Designing an antibody Fv against a bacterial HMA domain

A surface that mixes acidic, basic and nonpolar side chains poses a double problem: a binder has to cover the greasy parts while giving partners to the charges it takes out of water. The site here, on the helices and loops of a bacterial HMA domain-containing protein, was such a surface. All structures and binding effects described below came from prediction, and none was measured.

Target sequence: MIKTNFKITNLDCEACIKLSTMALKKLPSVQTVKINLESGATEVESNQELEWEDIKTALVEVDKIAEK

Starting antibody Fv: VH: EVQLLESGGGLVQPGGSLRLSCAASGFTLDNLKASWVRQAPGKGLEWVSAIIGPDDDTYYADSVKGRFTISRDNSKNTLYLQMNSLRAEDTAVYYCAKKQKLKWYWGQGTLVTVSS VL: DIQMTQSPSSLSASVGDRVTITCRASQSTYGELNWYQQKPGKAPKLLIYAASNLASGVPSRFSGSGSGTDFTLTISSLQPEDFATYYCQQSSRGAALTFGQGTKVEIK

The predicted pose of the binder on its target:
């Protein structure tokens, strides 16, 4: 399992967590997604290393901005 | 071109009801955030309600809770605001707003006047 | 509840002036901070999203900065079409959109 950690800077509601989780789970080999609503801290577990640009693109589709 | 068009405003007596519609064109209303925002004459912008997917979770300002209901019909590409038990202080231009790929798109507004 | 306070409430300026408008949140939030321009009889127009990102089609004389509780909109050289009311907007907890009270920029 590879863990990728980053921050979603514009989370503003519980529904945003649902949308962000669905978007990130579409990425290759993603197993789990953990998102903290208050801080935006996010951890994605996957079998393969994830490309940063793919993470950013997936989240933009649900109106979210990711930062390392 | 992305456009939002509100309709359904008008003059209504206190205690009455109106249903506002916001038809989207140039993009699909989807699971992302859509909102109603109002502006009383000569006043600032006031958030009214929002709907966000995937479960169509709804959110309301305290001033309208229990009286207003937001909904959307994706088959008609339209956002709705059902306004019941209207009061004089609900008099405002009502805008719909849709967030799409980090940008907010706004309609031109529809006027609701609540007076005797 | 998060309150957004804009400063000043109004200002008078001449074409070519540098204009600075500030927005203060009563507490830090995990939402985004946006700036809007509104002219009489028109819908608000997005200028800046997520504190510092220029919206498409917005002239580069507009810029945004800040983080936490303090945010700034700057117009580097005011143009005749910039006389308008400006609003900051930030998400509170939940899906609410919280707007500042507005800053009216008038011709001197």
């Amino acid at each position: 399992m590879i863990k990728t950690n980053f921050k979603i800077t514009n989370l503003d509601c519980e529904a945003c967590i649902k949308l962000s989780t669905m978007a990130l789970k579409k990425l290759p080999s993603v197993q789990t997604v953990k998102i903290n609503l208050e801080s935006g801290a996010t951890e994605v577990e996957s079998n393969q290393e994830l490309e940063w640009e793919d993470i950013k693109t997936a989240l933009v589709e649900v109106d979210k901005i990711a930062e390392k | 071109e992305v456009q939002l068009l509100e309709s359904g405003g008008g003059l209504v007596q206190p205690g009455g009801s109106l249903r506002l519609s916001c038809a989207a064109s140039g993009f699909t209303l989807d699971n992302l955030k859509a909102s109603w925002v109002r502006q009383a004459p000569g006043k600032g912008l006031e958030w009214v309600s929002a709907i966000i997917g995937p479960d169509d979770d709804t959110y309301y300002a305290d001033s309208v809770k229990g009286r207003f209901t937001i909904s959307r019909d994706n088959s008609k590409n339209t956002l709705y605001l059902q306004m019941n038990s209207l009061r004089a202080e609900d008099t405002a231009v009502y805008y719909c707003a849709k967030k799409q790929k980090l940008k907010w798109y706004w309609g031109q507004g529809t006027l609701v006047t609540v007076s005797s | 509840d998060i309150q957004m306070t804009q400063s000043p409430s109004s200002l008078s300026a001449s074409v070519g002036d540098r204009v600075t408008i500030t927005c203060r949140a009563s507490q830090s939030t995990y939402g985004e901070l946006n700036w809007y321009q509104q002219k009489p009889g028109k819908a608000p127009k997005l200028l800046i999203y997520a504190a510092s990102n220029l919206a498409s089609g917005v002239p580069s004389r507009f810029s945004g900065s800040g983080s936490g509780t303090d945010f700034t909109l700057t117009i580097s050289s005011l143009q005749p079409e910039d006389f308008a009311t400006y609003y900051c907007q930030q998400s509170s907890r939940g899906a609410a959109l919280t707007f500042g009270q507005g800053t009216k920029v008038e011709i001197k």

The prefixes H: and L: mark the binder's heavy and light chains, and residues without a prefix belong to the target. Numbering is sequential along each chain and follows no antibody scheme.

In the starting model, CDR-H2 lay against a target helix, with H:Ile52 on Cys13 and Ala15, H:Pro54 on Lys18, Leu19 and Met22, and both H:Asp55 and H:Asp57 paired with Lys18. CDR-H3 met the stretch from Val60 to Ile65. Asp12 was held by H:Lys33, L:Ser91 and the backbone of L:Gly94, while L:Arg93 paired with Glu38. Each design was compared with its parent, the best sequence up to that point.

L:Tyr30His, in CDR-L1, left predicted binding about the same. The tyrosine had rested against Leu11, Asp12 and Leu37, whereas the smaller histidine only grazed Thr9, Asn10, Leu11 and Glu38. The tyrosine's packing apparently contributed little, and the parent was kept.

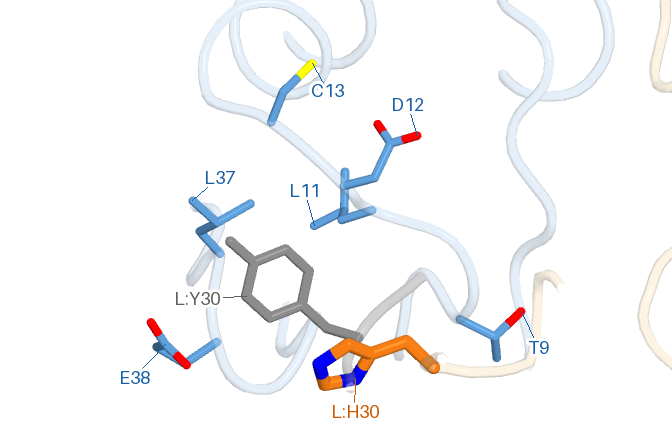
L:Tyr30His near Leu11, Asp12 and Leu37, with the old side chain gray, the new one orange and target residues blue. The close-ups each come from a single predicted structure, whose polar contacts are dashed; the text follows the consensus of the predictions, so the two can differ.

H:Asp55Gln, in CDR-H2, was predicted to impair binding. Aspartate had formed a salt bridge with Lys18, which a neutral amide cannot do. Losing that charge was a plausible cause, though the variant could not be placed reliably on the target. Aspartate stayed.

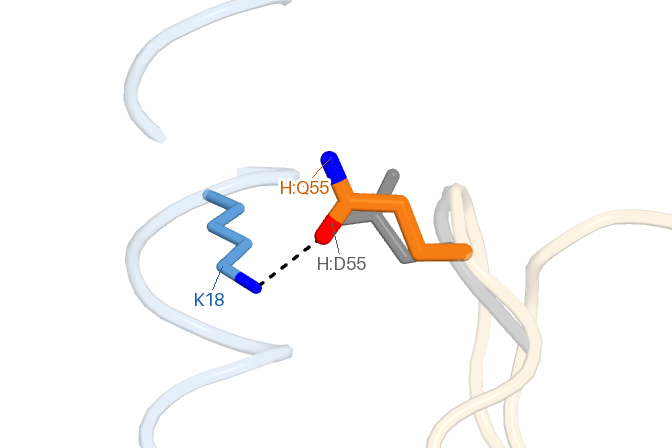
H:Asp55Gln beside the target's Lys18.

L:Tyr30Arg scored about level with the parent. Arginine exchanged the ring's packing for hydrogen bonds to the backbone of Leu37 and Glu38, and it also lay against Glu38. Such bonds compete with water, which may explain why they brought no net gain. The mutation was not retained.

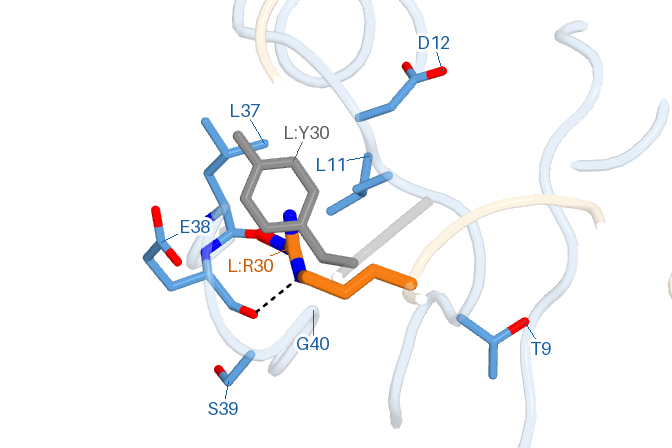
L:Tyr30Arg with Leu11, Asp12, Leu37 and Glu38.

With L:Glu32Gln, also in CDR-L1, predicted binding was essentially unchanged. Glutamate had only brushed Asn10, while glutamine settled against Asn10 and Ile65, and H:Asp57 gained contact with Ala15. The added contacts gave no evident advantage, so glutamate remained.

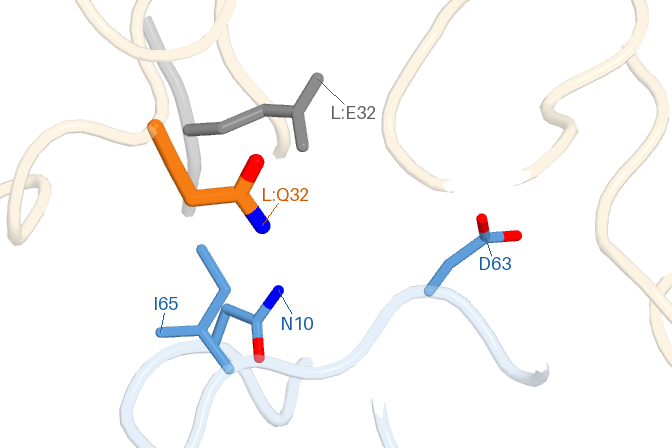
L:Glu32Gln near Asn10, Asp63 and Ile65, with the old binder laid onto the new pose.

L:Ser91His, in CDR-L3, was predicted to improve binding. Histidine still lay against Asp12 but lacked serine's hydrogen bond to it, so the local contacts did not explain the result. Elsewhere H:Asp57 met Ala15 and H:Tyr59 met Cys13, suggesting that the heavy chain sat better against the target. This design became the parent.

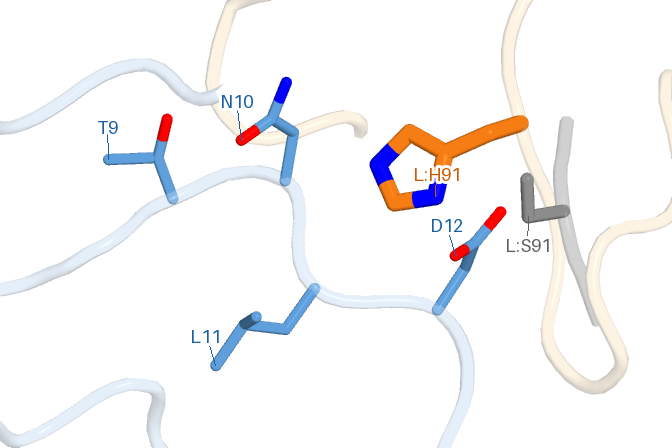
L:Ser91His beside the target loop from Thr9 to Asp12.

H:Lys33Arg, in CDR-H1, scored above that parent and was carried forward. Arginine preserved the salt bridge to Asp12, although it came near the positive Lys64. H:Leu32 also gained contact with Leu19, L:Tyr30 touched Leu11, and H:Tyr59 formed a hydrogen bond to the Ala15 backbone. The longer side chain, with its broad guanidinium group, may have held Asp12 in a geometry that suited these other contacts.

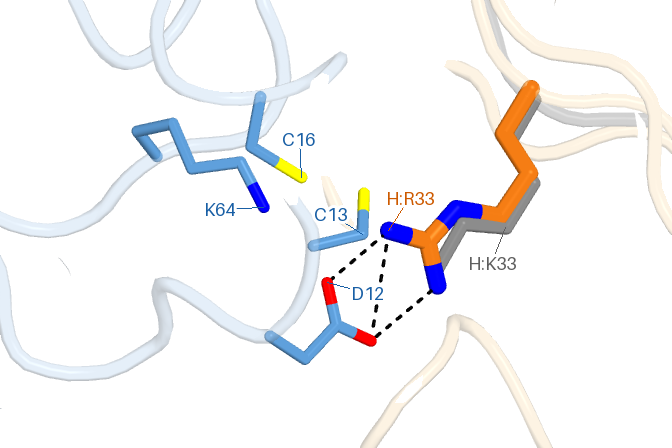
H:Lys33Arg with Asp12, Cys13, Cys16 and Lys64.

L:Ala96Ser, in CDR-L3, made no appreciable difference to predicted binding. Neither residue kept a lasting contact with the target, so the added hydroxyl had no apparent partner there. Alanine was kept.

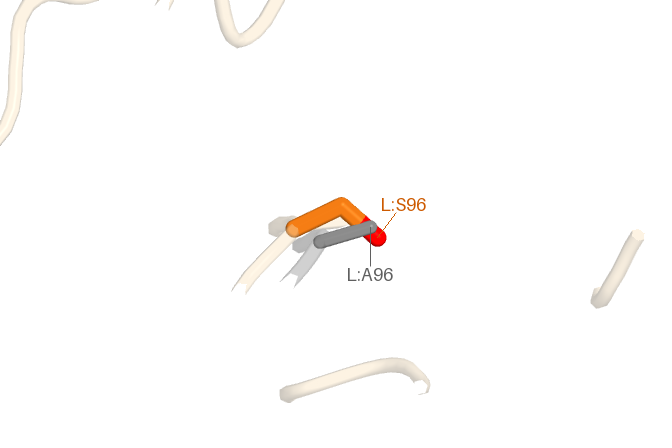
L:Ala96Ser, with no target residue close enough to draw.

H:Asp57Gly, in CDR-H2, scored far below the parent and was dropped. Aspartate had touched Ala15 and paired with Lys18, and the glycine variant had no dependable pose to inspect. Removing the side chain eliminated a partner for the lysine and may also have loosened the loop. Together with the result at H:Asp55, this suggested that Lys18 was best met by both carboxylates.

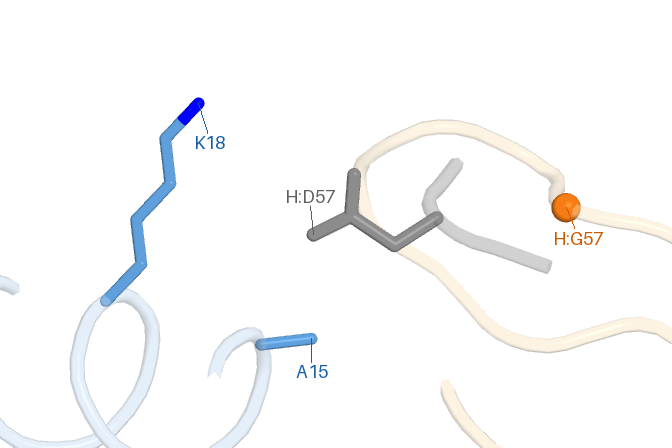
H:Asp57Gly beside Ala15 and Lys18.

Predicted binding was reduced by L:Ala95Lys in CDR-L3. Alanine had fitted against Cys13, but lysine found no stable contact. H:Tyr59 lost its packing with Cys13, H:Asp57 lost Ala15, and L:Glu32 came near the similarly charged Asp12. A long, charged side chain seemed poorly suited to a spot that a methyl group had filled, and alanine stayed.

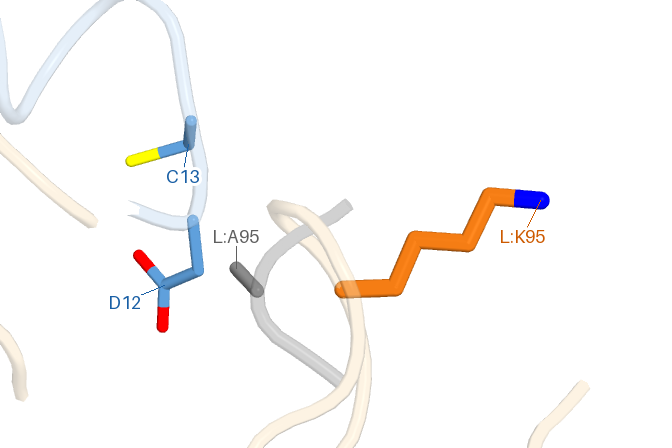
L:Ala95Lys near Asp12 and Cys13.

H:Gly53Ala, in CDR-H2, was inferior by the score. Both residues made only glancing contact with Ala15 and Leu19, but with alanine H:Leu32 no longer reached Leu19. Even a methyl group may have crowded the loop or disfavored a backbone shape open to glycine. The parent stood.

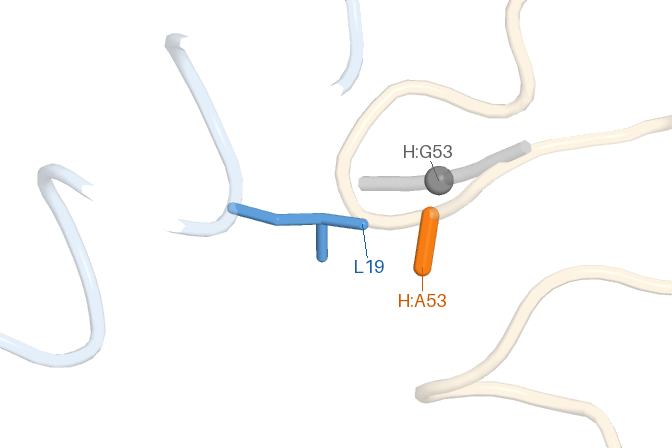
H:Gly53Ala beside Leu19.

L:Tyr30Trp scored much like the parent and was not adopted. Tyrosine had leaned on Leu11 in this background, whereas the larger indole merely skimmed the loop from Thr9 to Asp12. With histidine, arginine and tryptophan all tolerated, the position appeared to place few demands on its side chain.

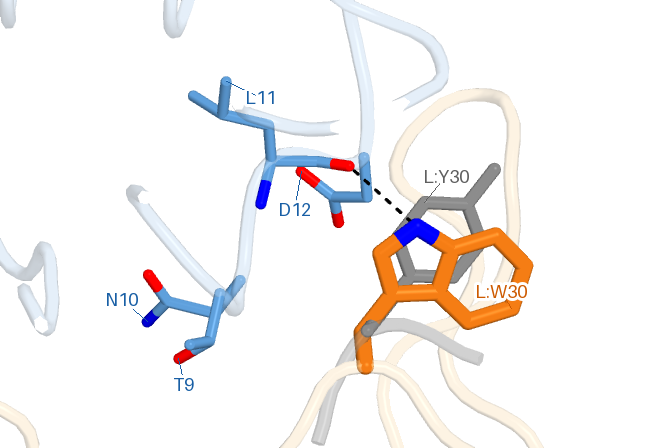
L:Tyr30Trp with Thr9, Asn10, Leu11 and Asp12.

H:Tyr59Phe, in CDR-H2, left predicted binding roughly unchanged. The ring stayed on Cys13, while the packing with Ala15 and the hydrogen bond to its backbone disappeared. The hydroxyl therefore seemed dispensable, although tyrosine was retained.

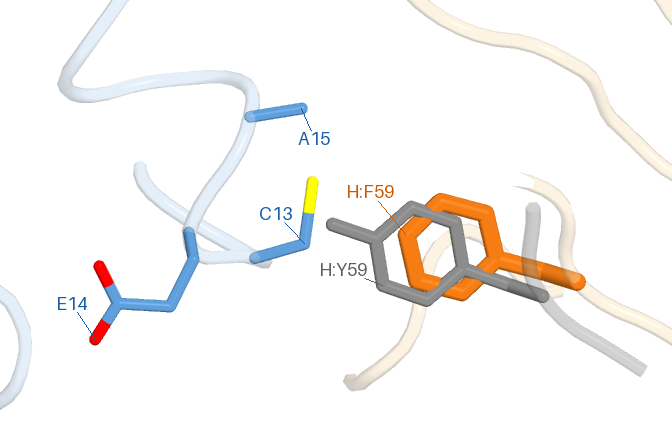
H:Tyr59Phe near Cys13, Glu14 and Ala15.

H:Pro54Arg, in the same loop, was predicted to impair binding severely. Proline had covered Lys18, Leu19 and Met22, whereas arginine made no persistent contact, and H:Tyr59 lost its hydrogen bond to Ala15. A compact, rigid, nonpolar ring probably suited this helix face much better than a flexible cation beside a lysine. Proline was kept.

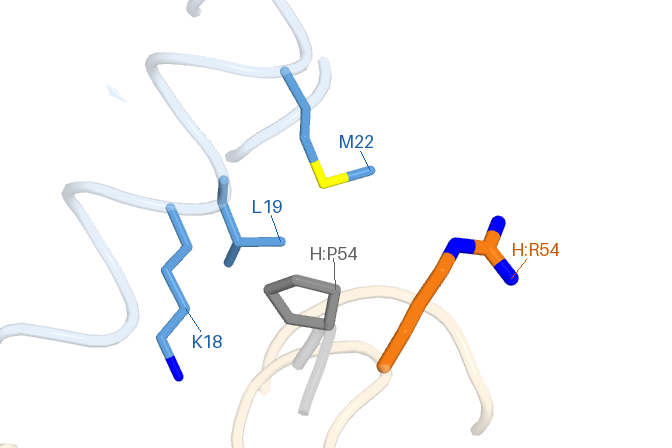
H:Pro54Arg with Lys18, Leu19 and Met22.

H:Leu102Trp, in CDR-H3, scored below the parent and was set aside. Tryptophan preserved leucine's backbone hydrogen bond to Asp63 and its packing with Asp63 and Ile65, and it reached Lys64 as well. H:Lys99 even lost its close approach to the like charge of Lys64. These contacts did not account for the decline.

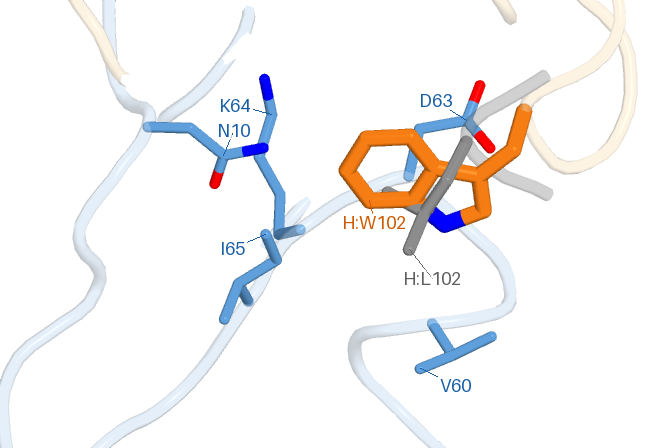
H:Leu102Trp among Val60, Asp63, Lys64 and Ile65.

With H:Lys101Gly, one residue earlier, predicted binding was greatly reduced. Lysine had supplied a salt bridge to Glu61 and a backbone hydrogen bond to Asp63, while glycine scarcely reached Glu61. The binder shifted, parting H:Arg33 from Asp12 and H:Leu32 from Leu19 and Val62. New contacts, including a salt bridge from H:Lys99 to Asp63, did not compensate. H:Lys101 appeared to anchor the whole pose, and it stayed.

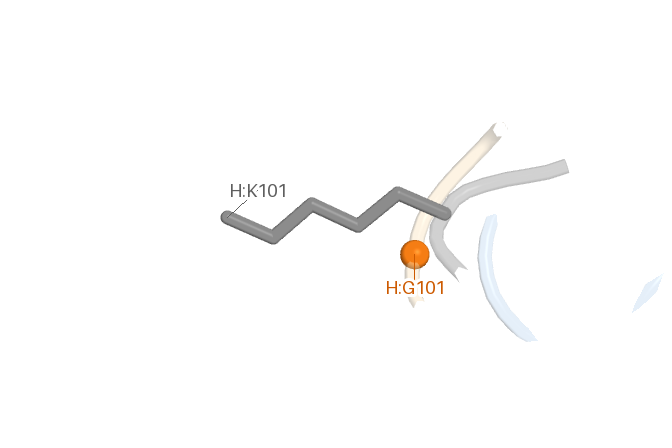
H:Lys101Gly, with the old binder laid onto the new pose and no target residue close enough to draw.

H:Gly53Phe was far inferior by the score and was discarded. Glycine had sat at the edge of contact with Ala15 and Leu19, and no trustworthy pose emerged with phenylalanine. The penalty exceeded that of alanine, consistent with a loop position that had little room for any side chain.

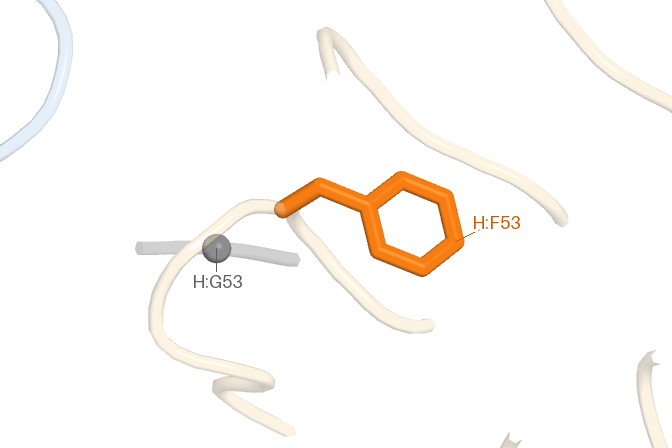
H:Gly53Phe laid onto the earlier design's pose, with no target residue close enough to draw.

H:Asn31Ile, in CDR-H1, was superior by the score and became the parent. Asparagine had made no consistent contact, but isoleucine lay against Leu19 and Met22, and H:Ile52 now reached Leu19 too. A branched hydrocarbon in place of a polar amide probably shielded more of this nonpolar patch from water.

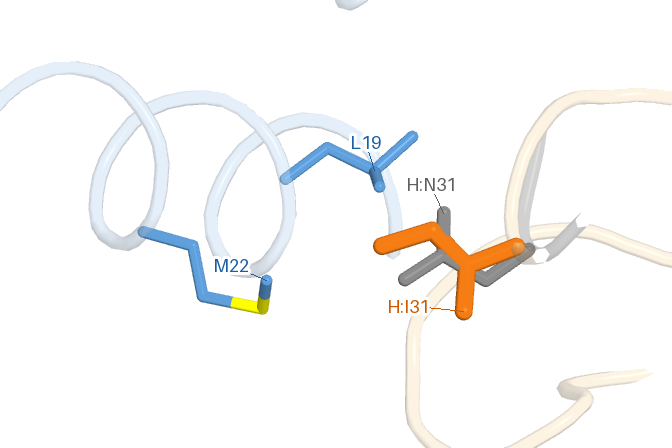
H:Asn31Ile beside Leu19 and Met22.

L:Glu32Gln, made again on this parent, was predicted to impair binding. Glutamate by now formed a hydrogen bond to Asn10 and touched both Asn10 and Ile65, while glutamine kept only the packing with Asn10. L:Tyr30 lost its contacts with Asn10, Leu11 and Asp12, although L:His91 gained packing and a hydrogen bond with Asp12. A once neutral mutation had become costly, probably because glutamate had acquired a role in the meantime, and it was rejected.

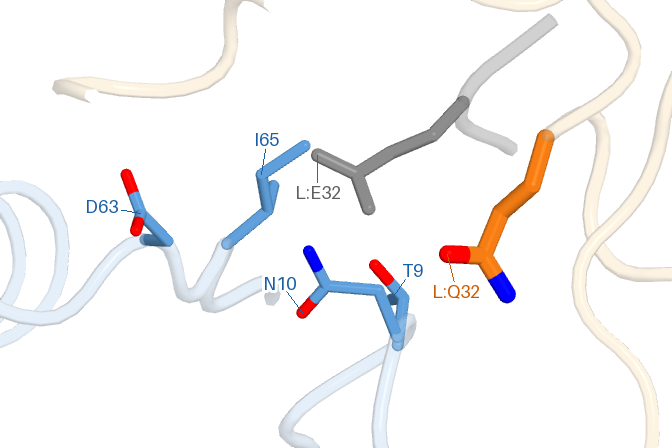
L:Glu32Gln with Thr9, Asn10, Asp63 and Ile65.

The best design overall combined L:Ser91His, H:Lys33Arg and H:Asn31Ile. It scored far above the starting Fv, and its interface was predicted with confidence.

Final sequence: VH: EVQLLESGGGLVQPGGSLRLSCAASGFTLDILRASWVRQAPGKGLEWVSAIIGPDDDTYYADSVKGRFTISRDNSKNTLYLQMNSLRAEDTAVYYCAKKQKLKWYWGQGTLVTVSS VL: DIQMTQSPSSLSASVGDRVTITCRASQSTYGELNWYQQKPGKAPKLLIYAASNLASGVPSRFSGSGSGTDFTLTISSLQPEDFATYYCQQHSRGAALTFGQGTKVEIK

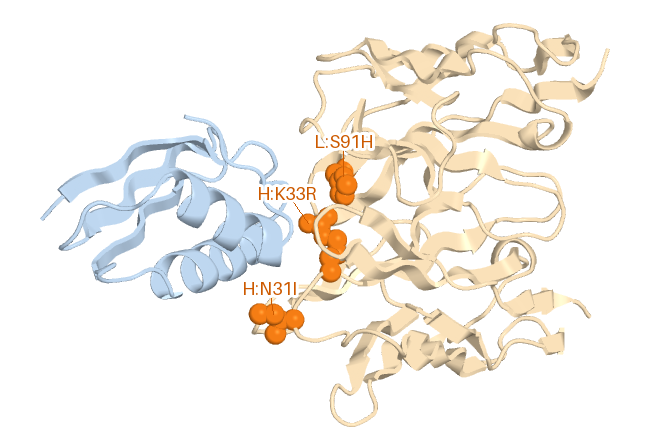
The whole final complex, with the target pale blue, the binder pale orange and side chains that differ from the start as orange spheres.

Against this target, the predictions favored nonpolar cover for Leu19 and Met22, supplied by H:Ile31, H:Ile52 and H:Pro54, with complementary charges around it. Lys18 called for acidic side chains at both H:55 and H:57, Glu61 for lysine at H:101, and Asp12 for arginine over lysine at H:33. Histidine was preferred to serine at L:91, perhaps indirectly, since it had no steady target contact in the final model. Glutamate was preferred to glutamine at L:32 once it bonded to Asn10.

The predictions also favored glycine at H:53, alanine at L:95 and leucine at H:102 over the larger residues tried, while L:30, L:96 and the hydroxyl of H:Tyr59 tolerated the changes made. The things to avoid were removing the charged partners of Lys18 or Glu61, replacing the proline on the helix with a flexible cation, and adding bulk where a smaller residue already fitted.